A phenylalanine sits on a loop of the target, an S1 motif domain-containing protein from Planctomycetota, next to strands that mix hydrophobic and charged side chains. A nanobody is designed against this surface. All structures and binding effects described here come from computation, and none has been checked by experiment.

Target: MIGPGGKTIRGIQEDEGVTIDVEEDGLVTIAGADEASVKRALARVEALTASVQVGRIYQGTVTSVKDFGAFVEILPGKDGLCHISELADQYVSSVSDVCRVGDTMMVKVIAVDEHDRVKLSRRAAMREAATAGKDDGAP

Starting nanobody: EVQLQASGGGLVQAGGSLRLSCAASRSISEFMYMGWYRQAPGKQRELVASIVFGDDAYYPDSVKGRFAISRDNAENTVYLQMNSLKPEDTAVYYCNTAANRKSTFWGQGTQVTVSS

Structure prediction before any mutation:
Amino acid sequence: MIGPGGKTIRGIQEDEGVTIDVEEDGLVTIAGADEASVKRALARVEALTASVQVGRIYQGTVTSVKDFGAFVEILPGKDGLCHISELADQYVSSVSDVCRVGDTMMVKVIAVDEHDRVKLSRRAAMREAATAGKDDGAP
Amino acid sequence: EVQLQASGGGLVQAGGSLRLSCAASRSISEFMYMGWYRQAPGKQRELVASIVFGDDAYYPDSVKGRFAISRDNAENTVYLQMNSLKPEDTAVYYCNTAANRKSTFWGQGTQVTVSS
């Protein structure tokens, strides 16, 4: 989703009515007429700069359904592919039987490559969430 | 726009092997997903092999151990090696790729016929 040259930053400035300045060291300065607008812009900028972490579970939104899997947005402007083999613990014959565009789902990041392409697993997230509510056997 | 050209199909006796090729008009390193599907007459299209970046391959149980997907970035080509072929593998085989959620591409199919 993030386009070349800071197109997304300009969108935030326009949408929220703020000025955003990004320094070479990564410092971001946001200025606006009121605190609410600045806070909204800050939250959007922080989401854009957040890195995807392998092993972390996110609540994502399905943005596209294909024969081979679902694309799921896990952070604003960042999506990954949840392959059909990773959509459920059970056999899935069609991705559309499990989800549709706009659905939310818990997905685990199982890989990120050198081009920041993200591989997701709903199956792994479901298994981990089921065991996370039971702390009896592990630290 | 991406053009995909699948080739290598044909008639083979049961137990035999075929290697399918899917040549892309652009660098295949641009794609996060590459896969092979097949469709037999009267049946739904089914995935038989895929690679998501990092060369992790996936196969359904029906072909696991018999089919192998690979890629050659220098030749912009994805391959499907099919071994120990069975009559039930008879189908039109298609390759596809995805660069992102909005850019997916399909090749024309190549017929594989396995005689008993």

Residues are numbered sequentially along each chain, without an antibody scheme. The nanobody's Tyr33, Ala98 and Thr104 surround that phenylalanine, target Phe68, while its CDR2 loop lies against target His83 and Lys119. Each mutant is compared with its parent, the best design so far.

## Mutant 1: positions 53 and 100

This mutant has leucine in place of Phe53 and arginine in place of Asn100. Phe53, in CDR2, rests on target residues 111–113 and 117–119, while Asn100, in CDR3, only grazes target Phe71. Computed binding goes down, and the parent stays. No reliable pose emerges, so contacts cannot show which mutation is responsible.

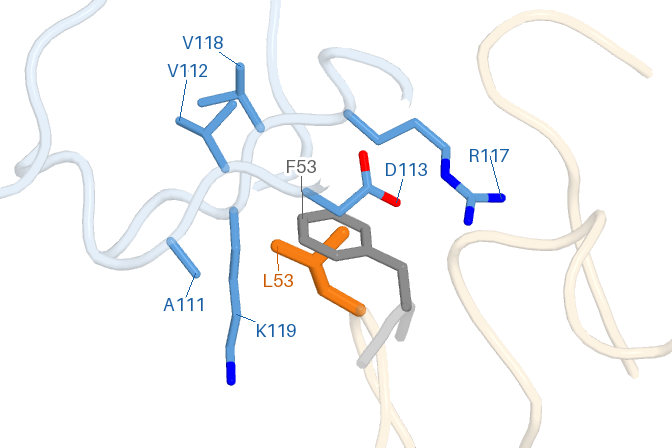
Leucine in place of Phe53 near target Asp113, Arg117 and Lys119, with the old side chain gray, the new one orange and the target blue. Throughout, dashed lines are the polar contacts of just the one model drawn; only those that persist from model to model count as bonds in the text.

## Mutant 2: positions 33 and 101

Next come tryptophan in place of Tyr33 and serine in place of Arg101. Tyr33, in CDR1, touches target Phe68 and His83. Arg101, in CDR3, meets target Ser64, Lys66 and Phe71 and forms a salt bridge with Asp79. The pair is predicted to be harmless, though no gain, and is not kept. Trp33 lies on target Phe68 and Leu81, and Ser101 hydrogen-bonds to target Asp79, which may offset the lost salt bridge.

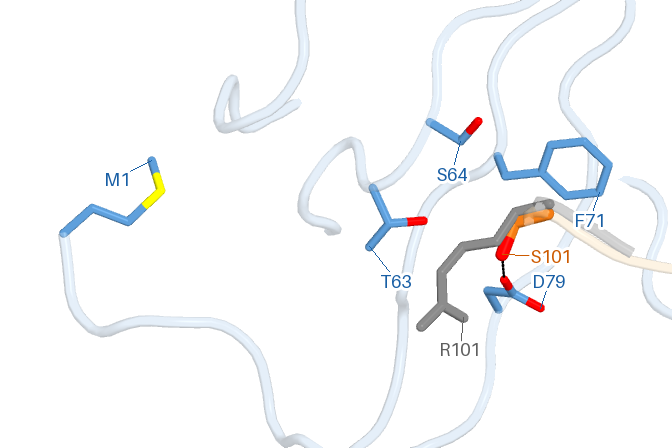
Serine in place of Arg101, with target Ser64, Phe71 and Asp79.

## Mutant 3: positions 53 and 100

Isoleucine in place of Phe53 removes the ring from the target patch around Val118, and aspartate in place of Asn100 puts a charge near target Phe71. Computed binding holds about level, and the parent remains. Ile53 scarcely reaches target Lys119, and binder Asp56 loses its salt bridge to that lysine. New hydrogen bonds from binder Tyr58 to target Tyr91 and Val92 may compensate.

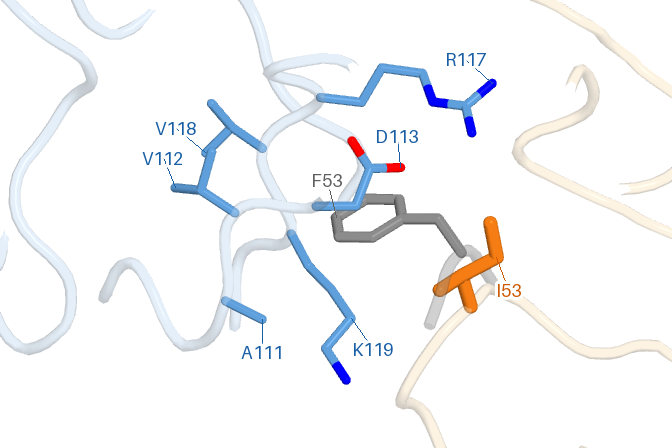
Isoleucine in place of Phe53, with target Asp113, Arg117, Val118 and Lys119.

## Mutant 4: positions 33 and 53

Leucine in place of Tyr33 and isoleucine in place of Phe53 remove rings that lie against target Phe68 and Val118, respectively. The modelled interface deteriorates, and both mutations are dropped. The pose is uncertain, but Ile53 is tolerated in mutant 3, so suspicion falls on Leu33.

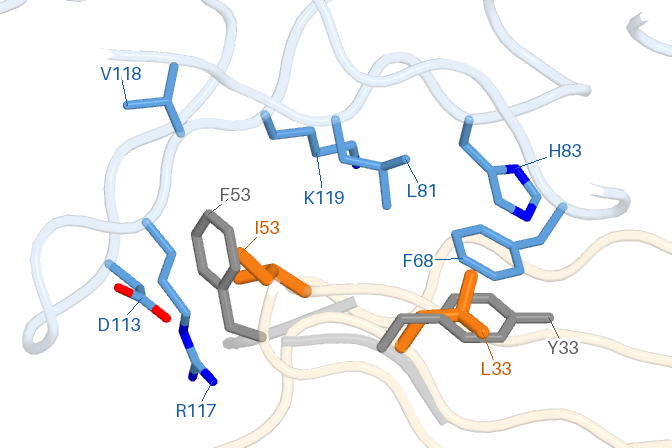
Leucine in place of Tyr33 and isoleucine in place of Phe53, with target Phe68, His83 and Lys119.

## Mutant 5: positions 56 and 58

CDR2 receives tyrosine in place of Asp56, the salt-bridge partner of target Lys119, and phenylalanine in place of Tyr58, which leans on target His83 and Ser85. The combination is predicted to be harmful and is set aside. With no dependable pose, the loss of the charge or of the Tyr58 hydroxyl is only a possible cause.

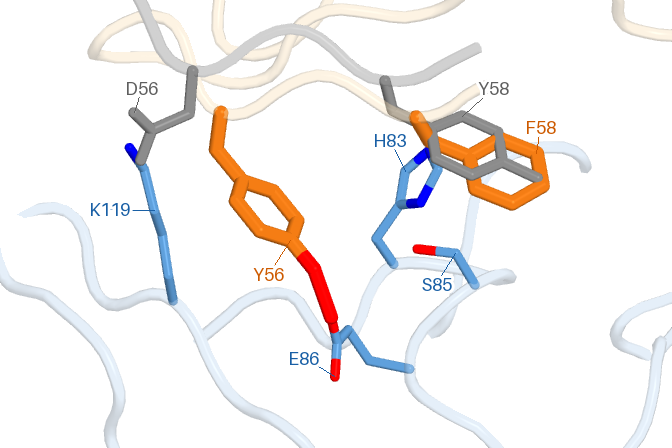
Tyrosine in place of Asp56 and phenylalanine in place of Tyr58, with target His83, Ser85 and Lys119.

## Mutant 6: positions 33 and 100

Here leucine in place of Tyr33, which contacts target Phe68 and His83, accompanies isoleucine in place of Asn100, at the fringe of target Phe71. Computed binding goes down sharply, so the parent stands. The nanobody cannot be placed with confidence. Leu33 is again suspect, perhaps because it offers neither a ring nor a polar group.

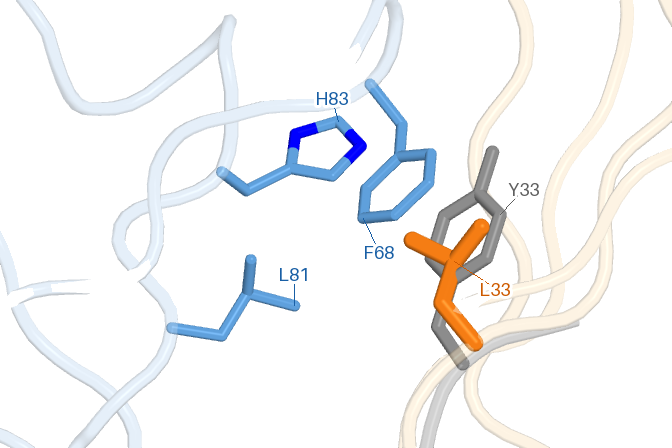
Leucine in place of Tyr33, with target Phe68, Leu81 and His83.

## Mutant 7: positions 52 and 56

The mutations are threonine in place of Val52 and glutamate in place of Asp56, both neighbours of target Lys119. The modelled interface is about as good as before, and neither is adopted. Thr52 now touches target His83. Glu56 keeps the salt bridge, although it lies near the like-charged target Glu86, which suggests that either acid can serve.

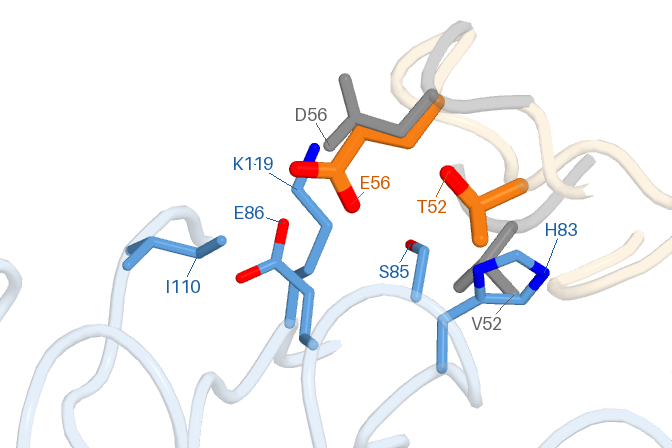
Threonine in place of Val52 and glutamate in place of Asp56 near target His83, Glu86 and Lys119, with the old binder overlaid on the new pose.

## Mutant 8: position 58

The sole mutation is tryptophan in place of Tyr58, which rests on target His83 and Ser85. The modelled interface improves, and this mutant becomes the parent. Trp58 lies against target Ile84, Ser85 and Tyr91 and hydrogen-bonds to the backbone of Val92. The larger ring probably spans this loop surface better while still supplying a hydrogen-bond donor. The nanobody's framework residues Tyr37 and Leu47 also gain contacts with target Asp67.

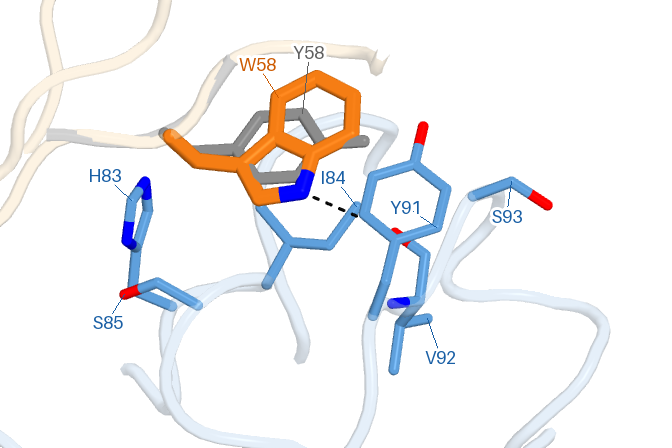
Tryptophan in place of Tyr58 near target Ile84, Ser85, Tyr91 and Val92, with the old binder overlaid on the new pose.

## Mutant 9: position 50

Proline in place of Ser50 alters a CDR2 residue that hydrogen-bonds to target His83. It is predicted to be very harmful and is discarded. Pro50 only brushes target Phe68, His83 and Ile84. The lost hydrogen bond may contribute, and proline may also strain the nanobody's backbone.

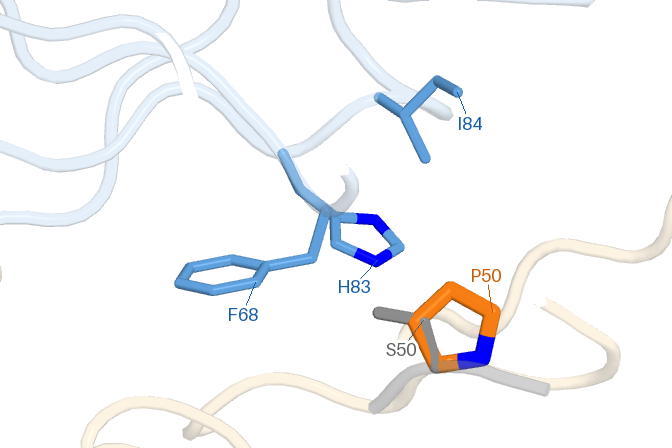
Proline in place of Ser50, with target Phe68, His83 and Ile84.

## Mutant 10: positions 56 and 58

This mutant carries alanine in place of Asp56, which pairs with target Lys119, and isoleucine in place of Trp58, which covers target Ile84, Ser85 and Tyr91. Computed binding goes down steeply, and the parent is retained. There is no trustworthy pose, but giving up both a salt bridge and a broad ring is a plausible cause.

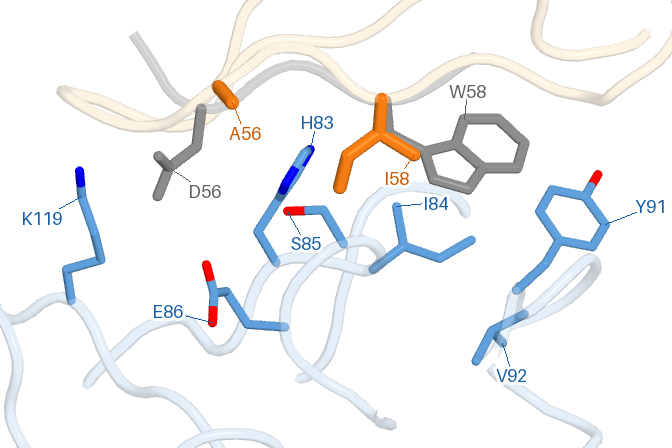
Alanine in place of Asp56 and isoleucine in place of Trp58 near target Tyr91 and Lys119, with the mutant overlaid on the parent's pose.

## Mutant 11: positions 50 and 53

Histidine in place of Ser50 changes the partner of target His83, and tyrosine in place of Phe53 adds a hydroxyl to the ring on target Asp113 and residues 117–119. The modelled interface deteriorates badly, and neither mutation survives. The pose is unresolved, though crowding by the larger His50 is one possibility.

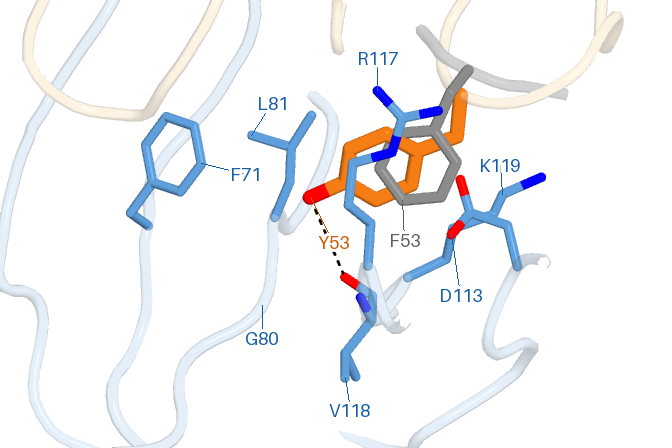
Tyrosine in place of Phe53, with target Asp113, Arg117, Val118 and Lys119.

## Mutant 12: positions 32 and 33

CDR1 takes isoleucine in place of Met32, which touches target Phe71, Leu81 and Arg117, and asparagine in place of Tyr33, which in this parent touches target Phe68. Computed binding goes up greatly, and both are carried forward. Ile32 keeps the same partners, while Asn33 stays on target Phe68 and adds a hydrogen bond to His83. A less flexible hydrophobic side chain and a compact polar one may both help, but their effects cannot be separated.

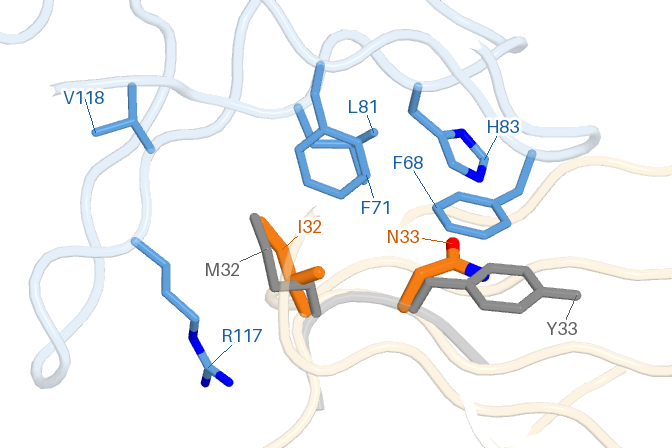
Isoleucine in place of Met32 and asparagine in place of Tyr33, with target Phe68, Phe71, Leu81 and His83.

## Mutant 13: positions 98 and 100

CDR3 now has glycine in place of Ala98, which sits on target Phe68, and phenylalanine in place of Asn100, which skims target Phe71. The pair is predicted to be harmful and is left behind. Gly98 hardly meets the target, Phe100 finds no lasting partner, and binder Asn33 and Arg101 lose hydrogen bonds. Removing the alanine methyl may cost packing and loosen the loop.

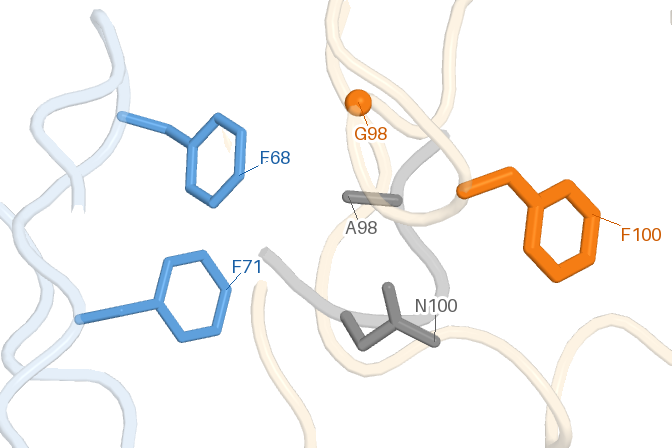
Glycine in place of Ala98 and phenylalanine in place of Asn100, with target Phe68 and Phe71.

## Mutant 14: positions 57 and 104

Threonine in place of Ala57 comes with glutamate in place of Thr104. In this parent, Ala57 only grazes target His83 and Ser85, as Thr104 does target Lys66. The modelled interface improves, giving a new parent. Thr57 remains peripheral, whereas Glu104 lies along target Lys66 and forms a salt bridge with it. That charge pair is the likelier explanation, although neither mutation is tested alone.

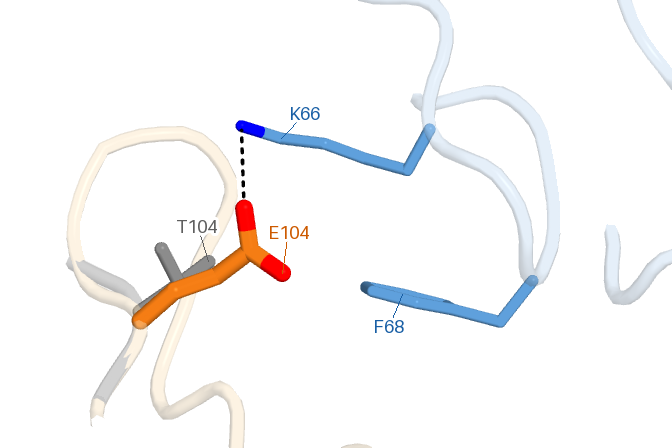
Glutamate in place of Thr104, with target Lys66 and Phe68.

## Mutant 15: position 96

Valine in place of Asn96 changes a CDR3 residue in marginal contact with target Phe68. Computed binding goes down, so asparagine stays. Val96 makes no consistent contact, and the salt bridge from binder Glu104 to target Lys66 disappears. Asn96 may therefore act indirectly, by supporting the loop's shape.

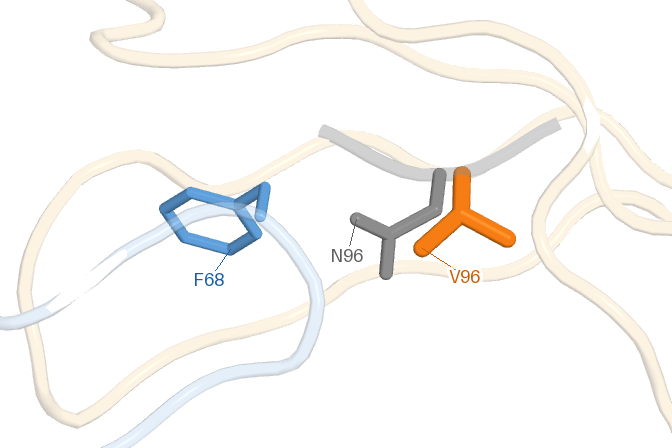
Valine in place of Asn96, with target Phe68.

## Mutant 16: positions 50 and 53

Asparagine in place of Ser50 and tryptophan in place of Phe53 enlarge the residues that meet target His83 and the Val118 patch, respectively. Together they are predicted to be severely harmful, and the parent is unchanged. Yet Asn50 keeps the hydrogen bond, and Trp53 extends its packing to target Ala111 and Val112. The contacts do not explain this result.

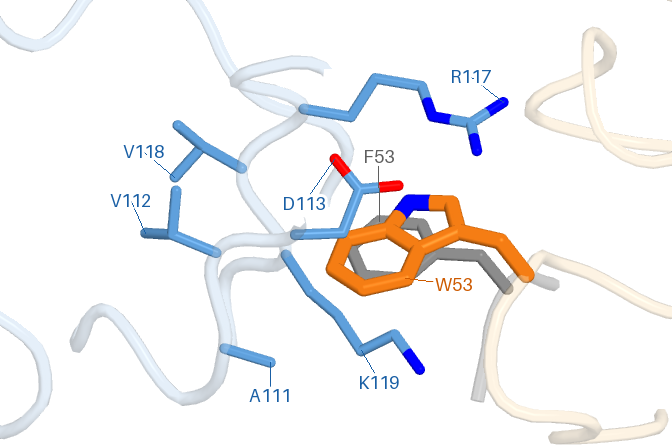
Tryptophan in place of Phe53, with target residues 111–113 and 117–119.

## Mutant 17: positions 53 and 58

This mutant combines isoleucine in place of Phe53, on target Asp113 and residues 117–119, with tyrosine in place of Trp58, on target Ile84, Ser85 and Tyr91. Computed binding barely moves, and the parent is kept. Ile53 still holds target Arg117 and Lys119, while Tyr58 retains target Ile84, Tyr91 and the hydrogen bond to Val92. Preserving these contacts may be enough in this background.

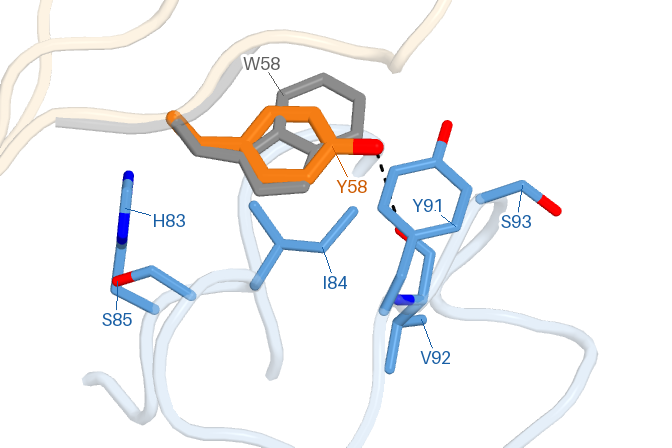
Tyrosine in place of Trp58, with target Ile84, Tyr91 and Val92.

## Mutant 18: positions 33 and 56

Leucine in place of Asn33, which lies on target Phe68, is paired with threonine in place of Asp56, the charge partner of target Lys119. The modelled interface deteriorates, and neither is kept. Leu33 still touches target Phe68, but binder Ile32 loses target Phe71, and Thr56 offers the lysine a hydrogen bond instead of a salt bridge. Either mutation could account for the decline.

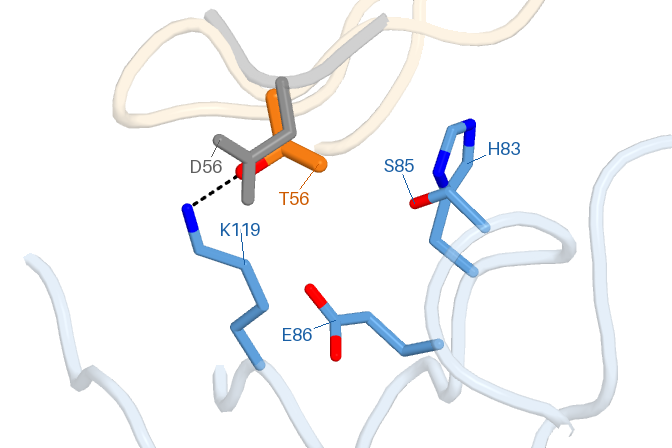
Threonine in place of Asp56, with target Glu86 and Lys119.

## What this target wants

The best design is mutant 14, whose predicted binding is far better than that of the starting nanobody. It carries Ile32, Asn33, Thr57, Trp58 and Glu104.

Final nanobody: EVQLQASGGGLVQAGGSLRLSCAASRSISEFINMGWYRQAPGKQRELVASIVFGDDTWYPDSVKGRFAISRDNAENTVYLQMNSLKPEDTAVYYCNTAANRKSEFWGQGTQVTVSS

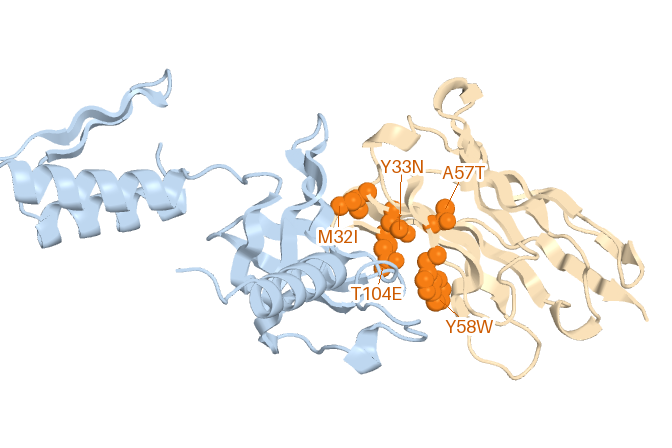
The final complex, with the target pale blue, the binder pale orange and the side chains that differ from the start as orange spheres.

The predictions favor compact residues around target Phe68, namely binder Asn33 and Ala98, with hydrophobic Ile32 alongside on target Phe71 and Leu81. In CDR2 they favor a small serine at position 50 facing target His83, and at position 58 a ring that can hydrogen-bond to the backbone of target Val92. Tryptophan does better there in the direct comparison, though tyrosine can suffice. Position 53 suits a hydrophobic side chain against target Arg117 and Lys119, with isoleucine sometimes able to stand in for phenylalanine.

Complementary charges complete the modelled interface: acids at binder positions 56 and 104 face target Lys119 and Lys66, and binder Arg101 faces target Asp79, where a hydrogen-bonding serine also appears tolerable.

The predictions argue most directly against proline at binder position 50 and valine at 96. They also disfavor leucine at 33, larger residues at 50, an uncharged residue at 56, glycine at 98, and leucine, tyrosine or tryptophan at 53, although each of these is seen only alongside another mutation.